Substitutions in a minibinder against ZnuC

The target is the high-affinity zinc uptake system ATP-binding protein ZnuC, from Bacillota.

Target sequence: MDTPVVELKDVSFSYGGPRVLEKVNMKVEKGDFFALIGPNGAAKTTLMKIMVGLVVPDEGEVKLFGKNVRSFRQWQKIAYVPQHGGQINLSFPATVREIVASGLFGKAGSLKGKSVDEAVRKAMATVGIEPLAARLIGELSGGQRQKVFLARSLVGNPEALFLDEPTTGIDAESQEEFYGLLEHLNKEQGLTVVMITHDIGMACGMANKIGCVKSGKVDVHENTKDVTEDHIAEIMGYSMKNRRQTER

Starting binder sequence: MFNIILSEILSAALTNDIDDREEVKELSDLFKEILKEVSEDGDKEDDTIKKFFEKVLQMFDQQVQQ

Predicted structure:
């Protein structure tokens, strides 16, 4: 575990106004389950987009697997699941299989069609959606669609998975199942996971590192078993006084 | 890099996140540039994946025309 999966050094960024990130320093190491939390508008999505190269910072360095992101070429090692913002486009004529296969873009041309079919089948089986392969994406529940996007992200056998609020808008049972899939991939297969979430309970229970994003800064907590939900909720400006008040 | 950008584009195309005609055109143009660069790099994409991306392009073109 010598080379970080992600390294940010003195990263600052603005959208033309006040800086939304200021001198951010952090690392994501191989095998981490790294949760990013913070109040709404705290630039969590901006931070993740900087990590995966979609946003270029104003200052500082971004490295992926030890290499500056601007010269990084091994993009098959990384998968990204952006936040879904709206209702599904019911007229989009793509099947589950086609969406999952699209995750092999740019790397499938060296493989026979049989290899693409097997990779897609395996990814769908991993998340439990293989029976849905021929369904149109618009026919699925929100929880099922999240599994499709997860399968799409896994199909290329990435070493790191970046997820932006992946359980927003799905029911509690589906959220628990989705988290169980991520935990299995992380703990049993060593997949590095970086996840933006507002679910502090899940973050404290599953993540080995928590990055608290607030006021342009990121504070990383590396011993999450010693961190209470009340402490993190205070950092977030968020009350956890219901079931969690007695767990100090 | 292209798979990261395409994840963003596909998410927008599969949801009703695109509600600005200029944004739809910008995403369509970016997507076309990405497909052109992959072809020029000599990587031969699987036919199924190419056909899927043609569906995405057709959807963007229809939305721009509306």

All structures and outcomes here are computed, and none rests on a binding measurement.

1. The starting design serves as the current lead and receives V56I+Q65A. Both sites are in binder helix 3, where V56 packs against target F92 and Q65 makes no lasting target contact. The pair is predicted to be neutral and is not kept. Despite its extra carbon, I56 only grazes F92, while A65 remains out of contact.

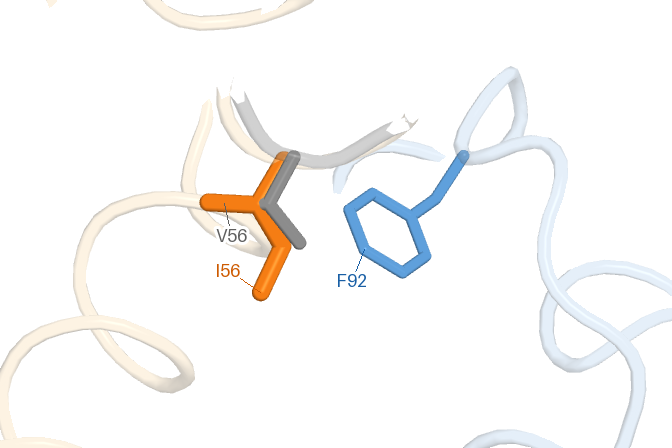
V56I beside target F92, with the old side chain in gray, the new one in orange and target residues in blue. These views use one predicted model apiece and draw its polar contacts as dashes; a bond that most other predictions lack is treated as absent in the text.

2. D19L+D46M replaces two acidic loop residues with hydrophobic ones. Binder D19 has no steady partner, and D46 rests on target V116. Computed binding goes down. M46 lies against target F105 instead, and binder N3 trades its hydrogen bonds to the backbone of target W75 and I78 for one to G103. That rearrangement may cost more than the new packing returns.

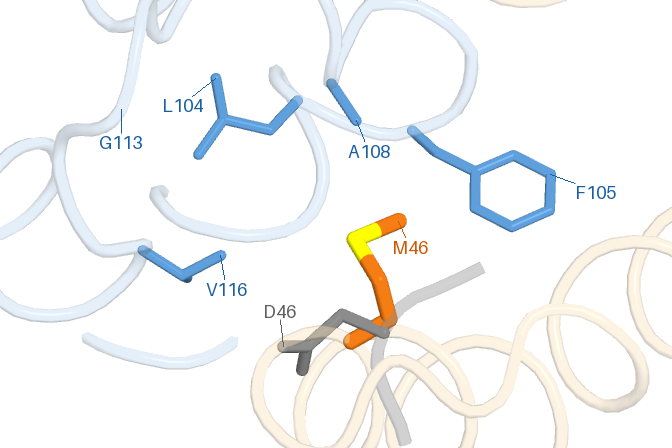
D46M near target L104, F105 and V116.

3. L10V+A13V alters binder helix 1, where L10 packs against target R152 and A13 brushes target N89. Predicted binding is stronger, and this variant becomes the current lead. V10 keeps the R152 contact, V13 reaches target F92, and binder T48 gains target A101, although binder I34 leaves F105. Extra nonpolar cover for the F92 ring is a plausible reason, but neither substitution is tested alone.

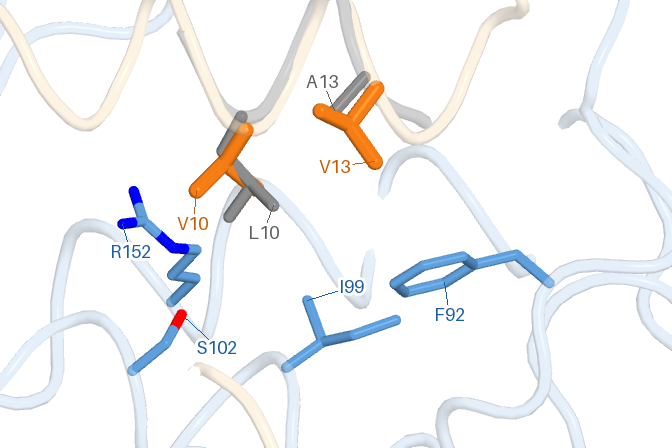
L10V and A13V among target F92, I99, S102 and R152.

4. The next variant carries E37T+K55R. Binder E37, in helix 2, has no steady target contact. K55, in helix 3, packs on target P93, hydrogen-bonds to its backbone and forms a salt bridge with target E98. The modelled interaction gets weaker. R55 retains only the salt bridge, and binder T48 loses its packing on target E98 and A101, suggesting that charge alone does not replace lysine's fit.

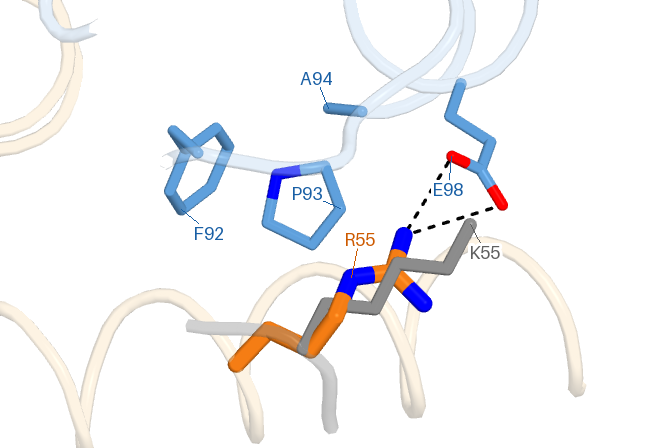
K55R beside target P93 and E98.

5. T15S+K55R pairs the same arginine with a smaller residue in helix 1, where binder T15 packs against target H84. The combination is predicted to be deleterious. Lacking threonine's methyl group, S15 only skims the H84 loop. R55 keeps both polar interactions this time, but again lacks the P93 packing, and binder T48 again leaves target A101. Thinner packing at either site could be responsible.

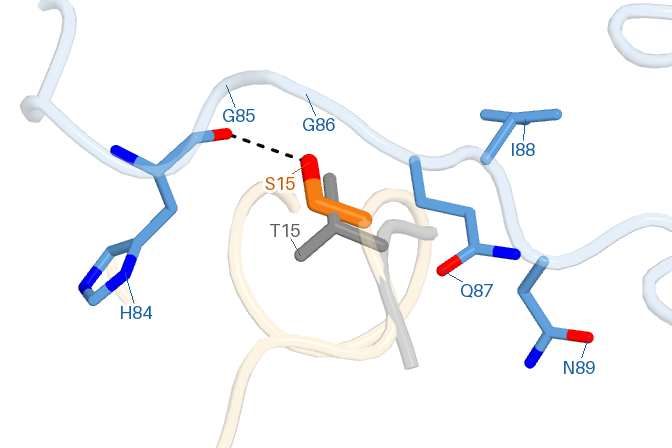
T15S along the target loop from H84 to N89.

6. N16Q+D46E lengthens two binder loop residues by one carbon each. N16 packs on and hydrogen-bonds to target N89, while D46 touches target V116. Predicted binding is weaker. Q16 keeps just a backbone hydrogen bond to N89, and E46 finds no steady partner. The binder shifts, breaking the bonds from its N3 to target W75 and I78, so side-chain length may matter in these loops.

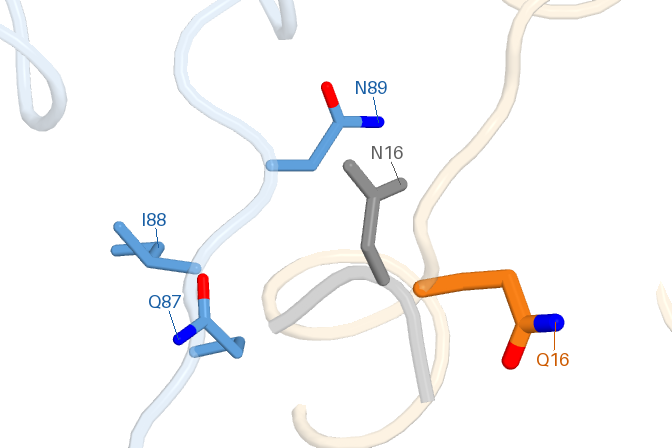
N16Q next to target Q87, I88 and N89.

7. In L35M+V56A, the replaced residues are binder L35, which packs from helix 2 against target F105, and V56, which in the current lead only grazes target F92. Computed binding drops. M35 still meets F105, A56 still grazes F92, and a few contacts appear elsewhere. The interface contacts do not explain the decline.

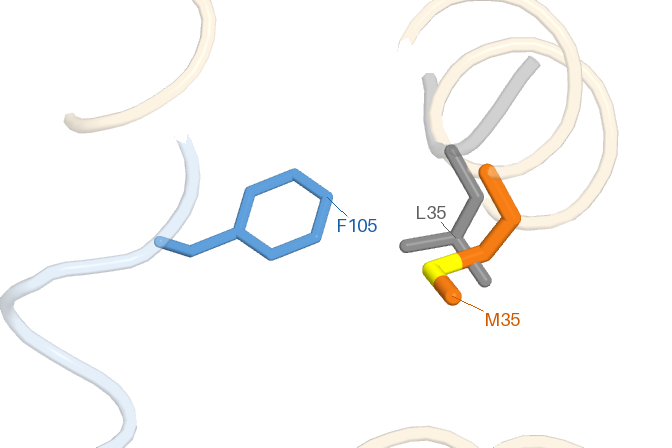
L35M beside target F105.

8. L6Y+L14F puts two aromatic rings into helix 1. Binder L6 packs on target F105. L14 nestles among target F92, I99 and F149, and its backbone hydrogen-bonds to that of target N89. The pair is predicted to be severely damaging. The binder has no reliable placement, so new contacts cannot be assigned. Crowding is a reasonable guess, though either ring, or both, could be the cause.

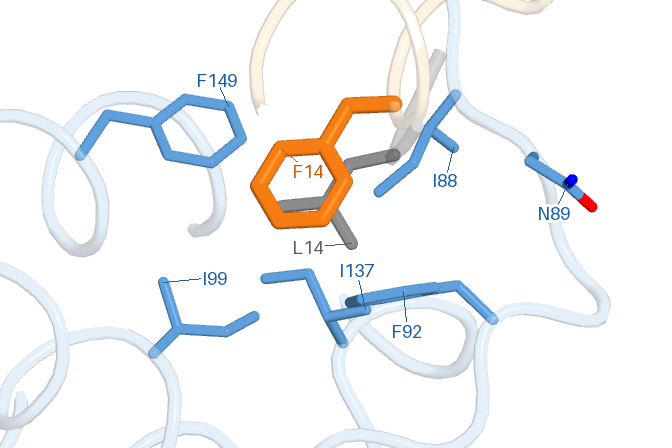
L14F among target F92, I99, I137 and F149.

9. N3T+I49L changes helices 1 and 3. Binder N3 hydrogen-bonds to the backbone of target W75 and I78 and touches K107, while binder I49 packs on target A101, L104 and F105. The modelled interaction weakens. The shorter T3 rests on target G106 and K107 without those hydrogen bonds. L49 touches A101 and S102 but leaves L104 and F105. Both the amide's reach and isoleucine's branching may matter.

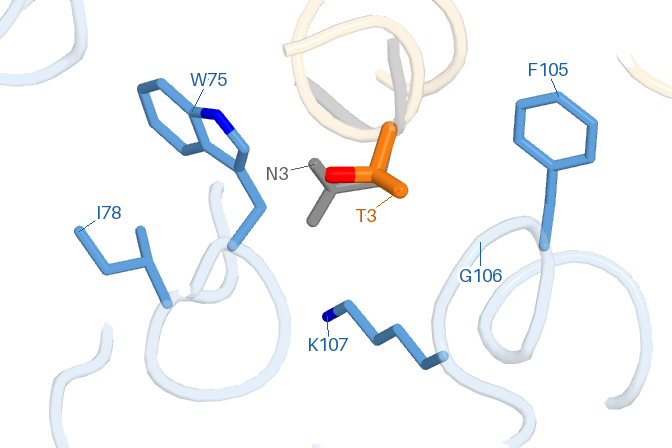
N3T near target W75, I78, G106 and K107.

10. L35W+V38L enlarges two residues of binder helix 2 that both pack against target F105. The substitutions are predicted to be tolerated, with no clear gain, and the current lead stays. L38 maintains the contact, whereas W35 has no steady target partner. This side of F105 seems to allow some variation.

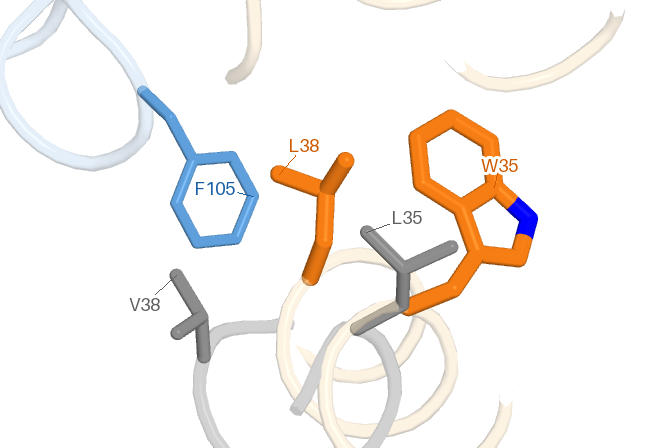
V38L and L35W near target F105, with the old binder superimposed on the new pose.

11. S39V+I49H changes binder S39, a helix 2 residue with no steady target contact, and I49, which lies on target A101, L104 and F105. Computed binding goes down. V39 stays out of contact, H49 holds only A101, and binder D46 and T48 lose packing too. A polar imidazole is probably a poor match for this hydrophobic patch.

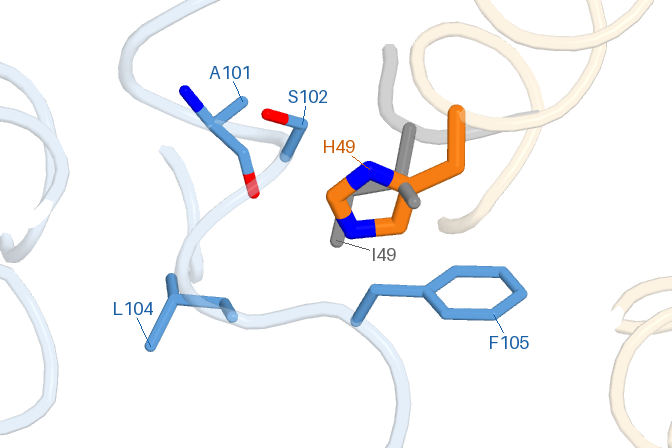
H49 replacing I49 near target A101, L104 and F105.

12. V10Y+I49F places rings where binder V10 meets target R152 and binder I49 meets target A101, L104 and F105. Predicted binding is much weaker. No dependable pose emerges from which to read contacts. Added bulk may keep the helices from settling onto the target, but this variant cannot separate the two substitutions.

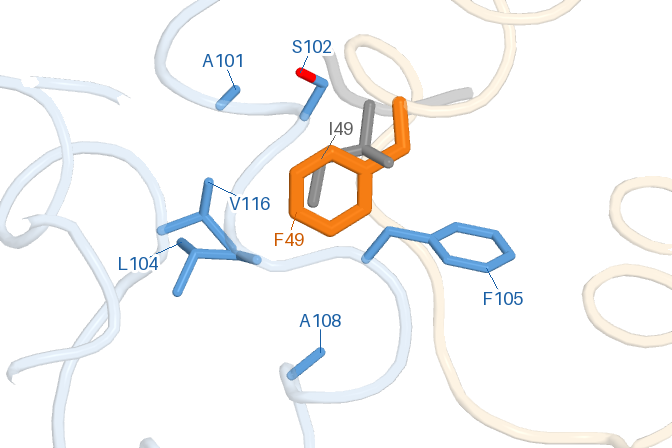
I49F among target A101, L104, F105 and V116.

13. L14F+E45N revisits binder L14, in its pocket of target F92, I99 and F149, and changes loop residue E45, which packs on target F105. The pair is predicted to be deleterious. F14 keeps F92, F149 and the backbone bond to target N89, but exchanges I99 for I88 and I137. N45 leaves F105 and only brushes target V116. Either change could be costly. Since the ring can be accommodated here, the larger loss in variant 8 probably involves L6Y.

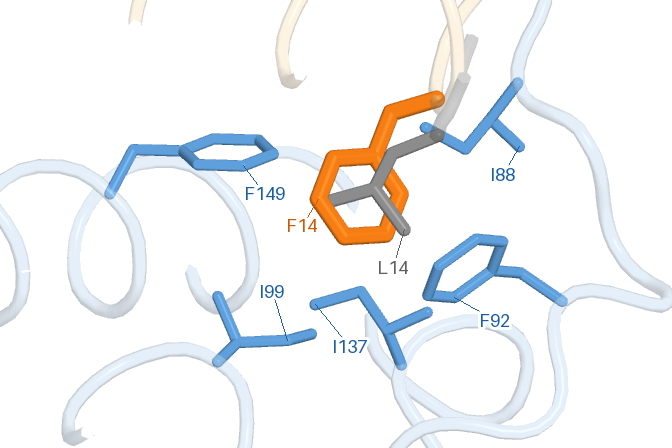
L14F with target I88, F92, I99, I137 and F149.

14. S11T+M59Y modifies helices 1 and 3. In the current lead, binder S11 only skims target P82, Q83 and H84, while M59 packs against target F92. Computed binding goes up sharply, and this variant becomes the current lead. T11 packs on P82 and H84, Y59 keeps the F92 contact, and binder K55 now touches F92 too. Threonine's methyl group may fill a small gap, and tyrosine offers F92 a broad aromatic surface, though their separate contributions are unknown.

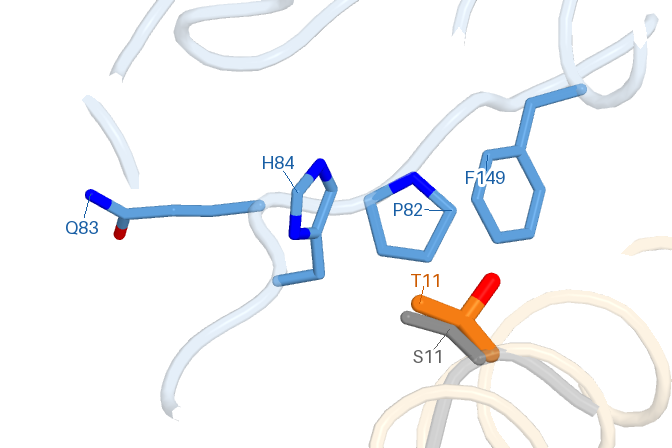
S11T beside target P82, Q83 and H84.

15. I49F+K51L changes helix 3, where binder I49 packs on target A101, L104 and F105, and K51 lightly touches target E98. The modelled interaction gets weaker. F49 keeps those partners and adds target V116, which binder D46 loses. L51 still grazes E98 but offers its acidic group no positive charge. Lost attraction or an awkward ring could explain the decline. F49 permits a pose here, which suggests that V10Y contributed to the larger loss in variant 12.

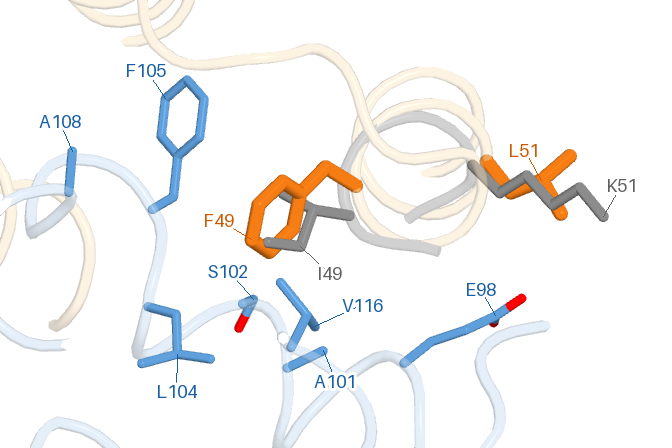
I49F and K51L near target E98, A101, F105 and V116.

16. I34A+Q62E shortens binder I34, which in the current lead packs from helix 2 on target F105, and adds a charge at Q62, a helix 3 residue without a steady partner. The combination is predicted to be damaging. Neither new residue holds a target contact. Reduced hydrophobic cover for F105 is a likely reason, although the added charge may also contribute.

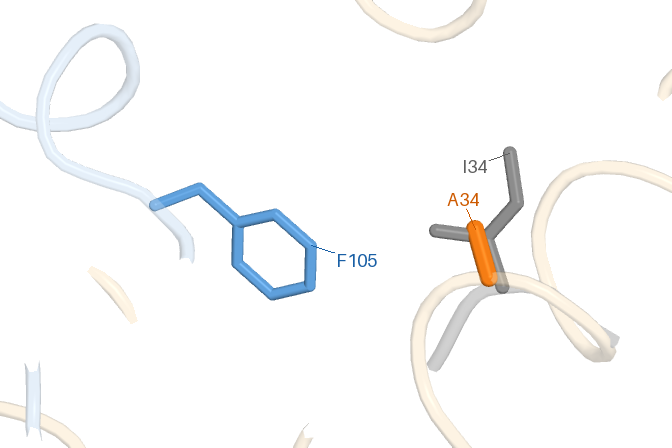
I34A beside target F105.

The best design overall is variant 14, which carries L10V+S11T+A13V+M59Y. Its predicted binding is much stronger than that of the starting design, and its interface is modelled with confidence.

Final binder sequence: MFNIILSEIVTAVLTNDIDDREEVKELSDLFKEILKEVSEDGDKEDDTIKKFFEKVLQYFDQQVQQ

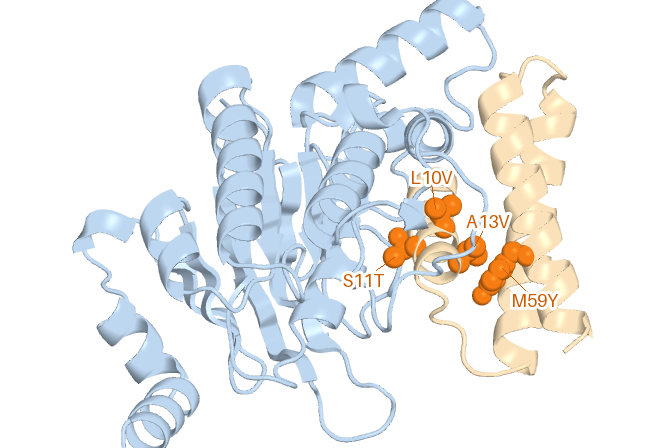
The final complex, with the target in pale blue, the binder in pale orange and the side chains that differ from the start as orange spheres.

Against ZnuC, the predictions favor close nonpolar packing around two phenylalanines. Target F92 is covered by binder V13, L14, F52, K55 and Y59, with L14 also reaching target I99 and F149. Target F105 is surrounded by binder L6, I34, L35, V38, E45, I49 and F53. Along helix 1, the favored design uses compact branched residues: V10 against target R152, and T11 and T15 against the P82 to H84 loop. Binder M1 and I4 cover the patch around target L54 and W75.

The predictions also favor keeping polar side chains of the original length. Binder N3 bonds to the backbone of target W75 and I78, binder S7 to target Y80 and R152, and binder E8 to target K49 and Y80. Binder K55 combines packing on target P93 with a salt bridge to E98.

Because substitutions come in pairs, the cautions are inferences. The predictions argue against aromatic rings at binder positions 6, 10 and 14, replacing I49 with leucine, histidine or phenylalanine, arginine at 55, longer residues at 16 and 46, and trimming T15 or I34. What they favor is a snug fit that leaves the hydrogen bonds in place.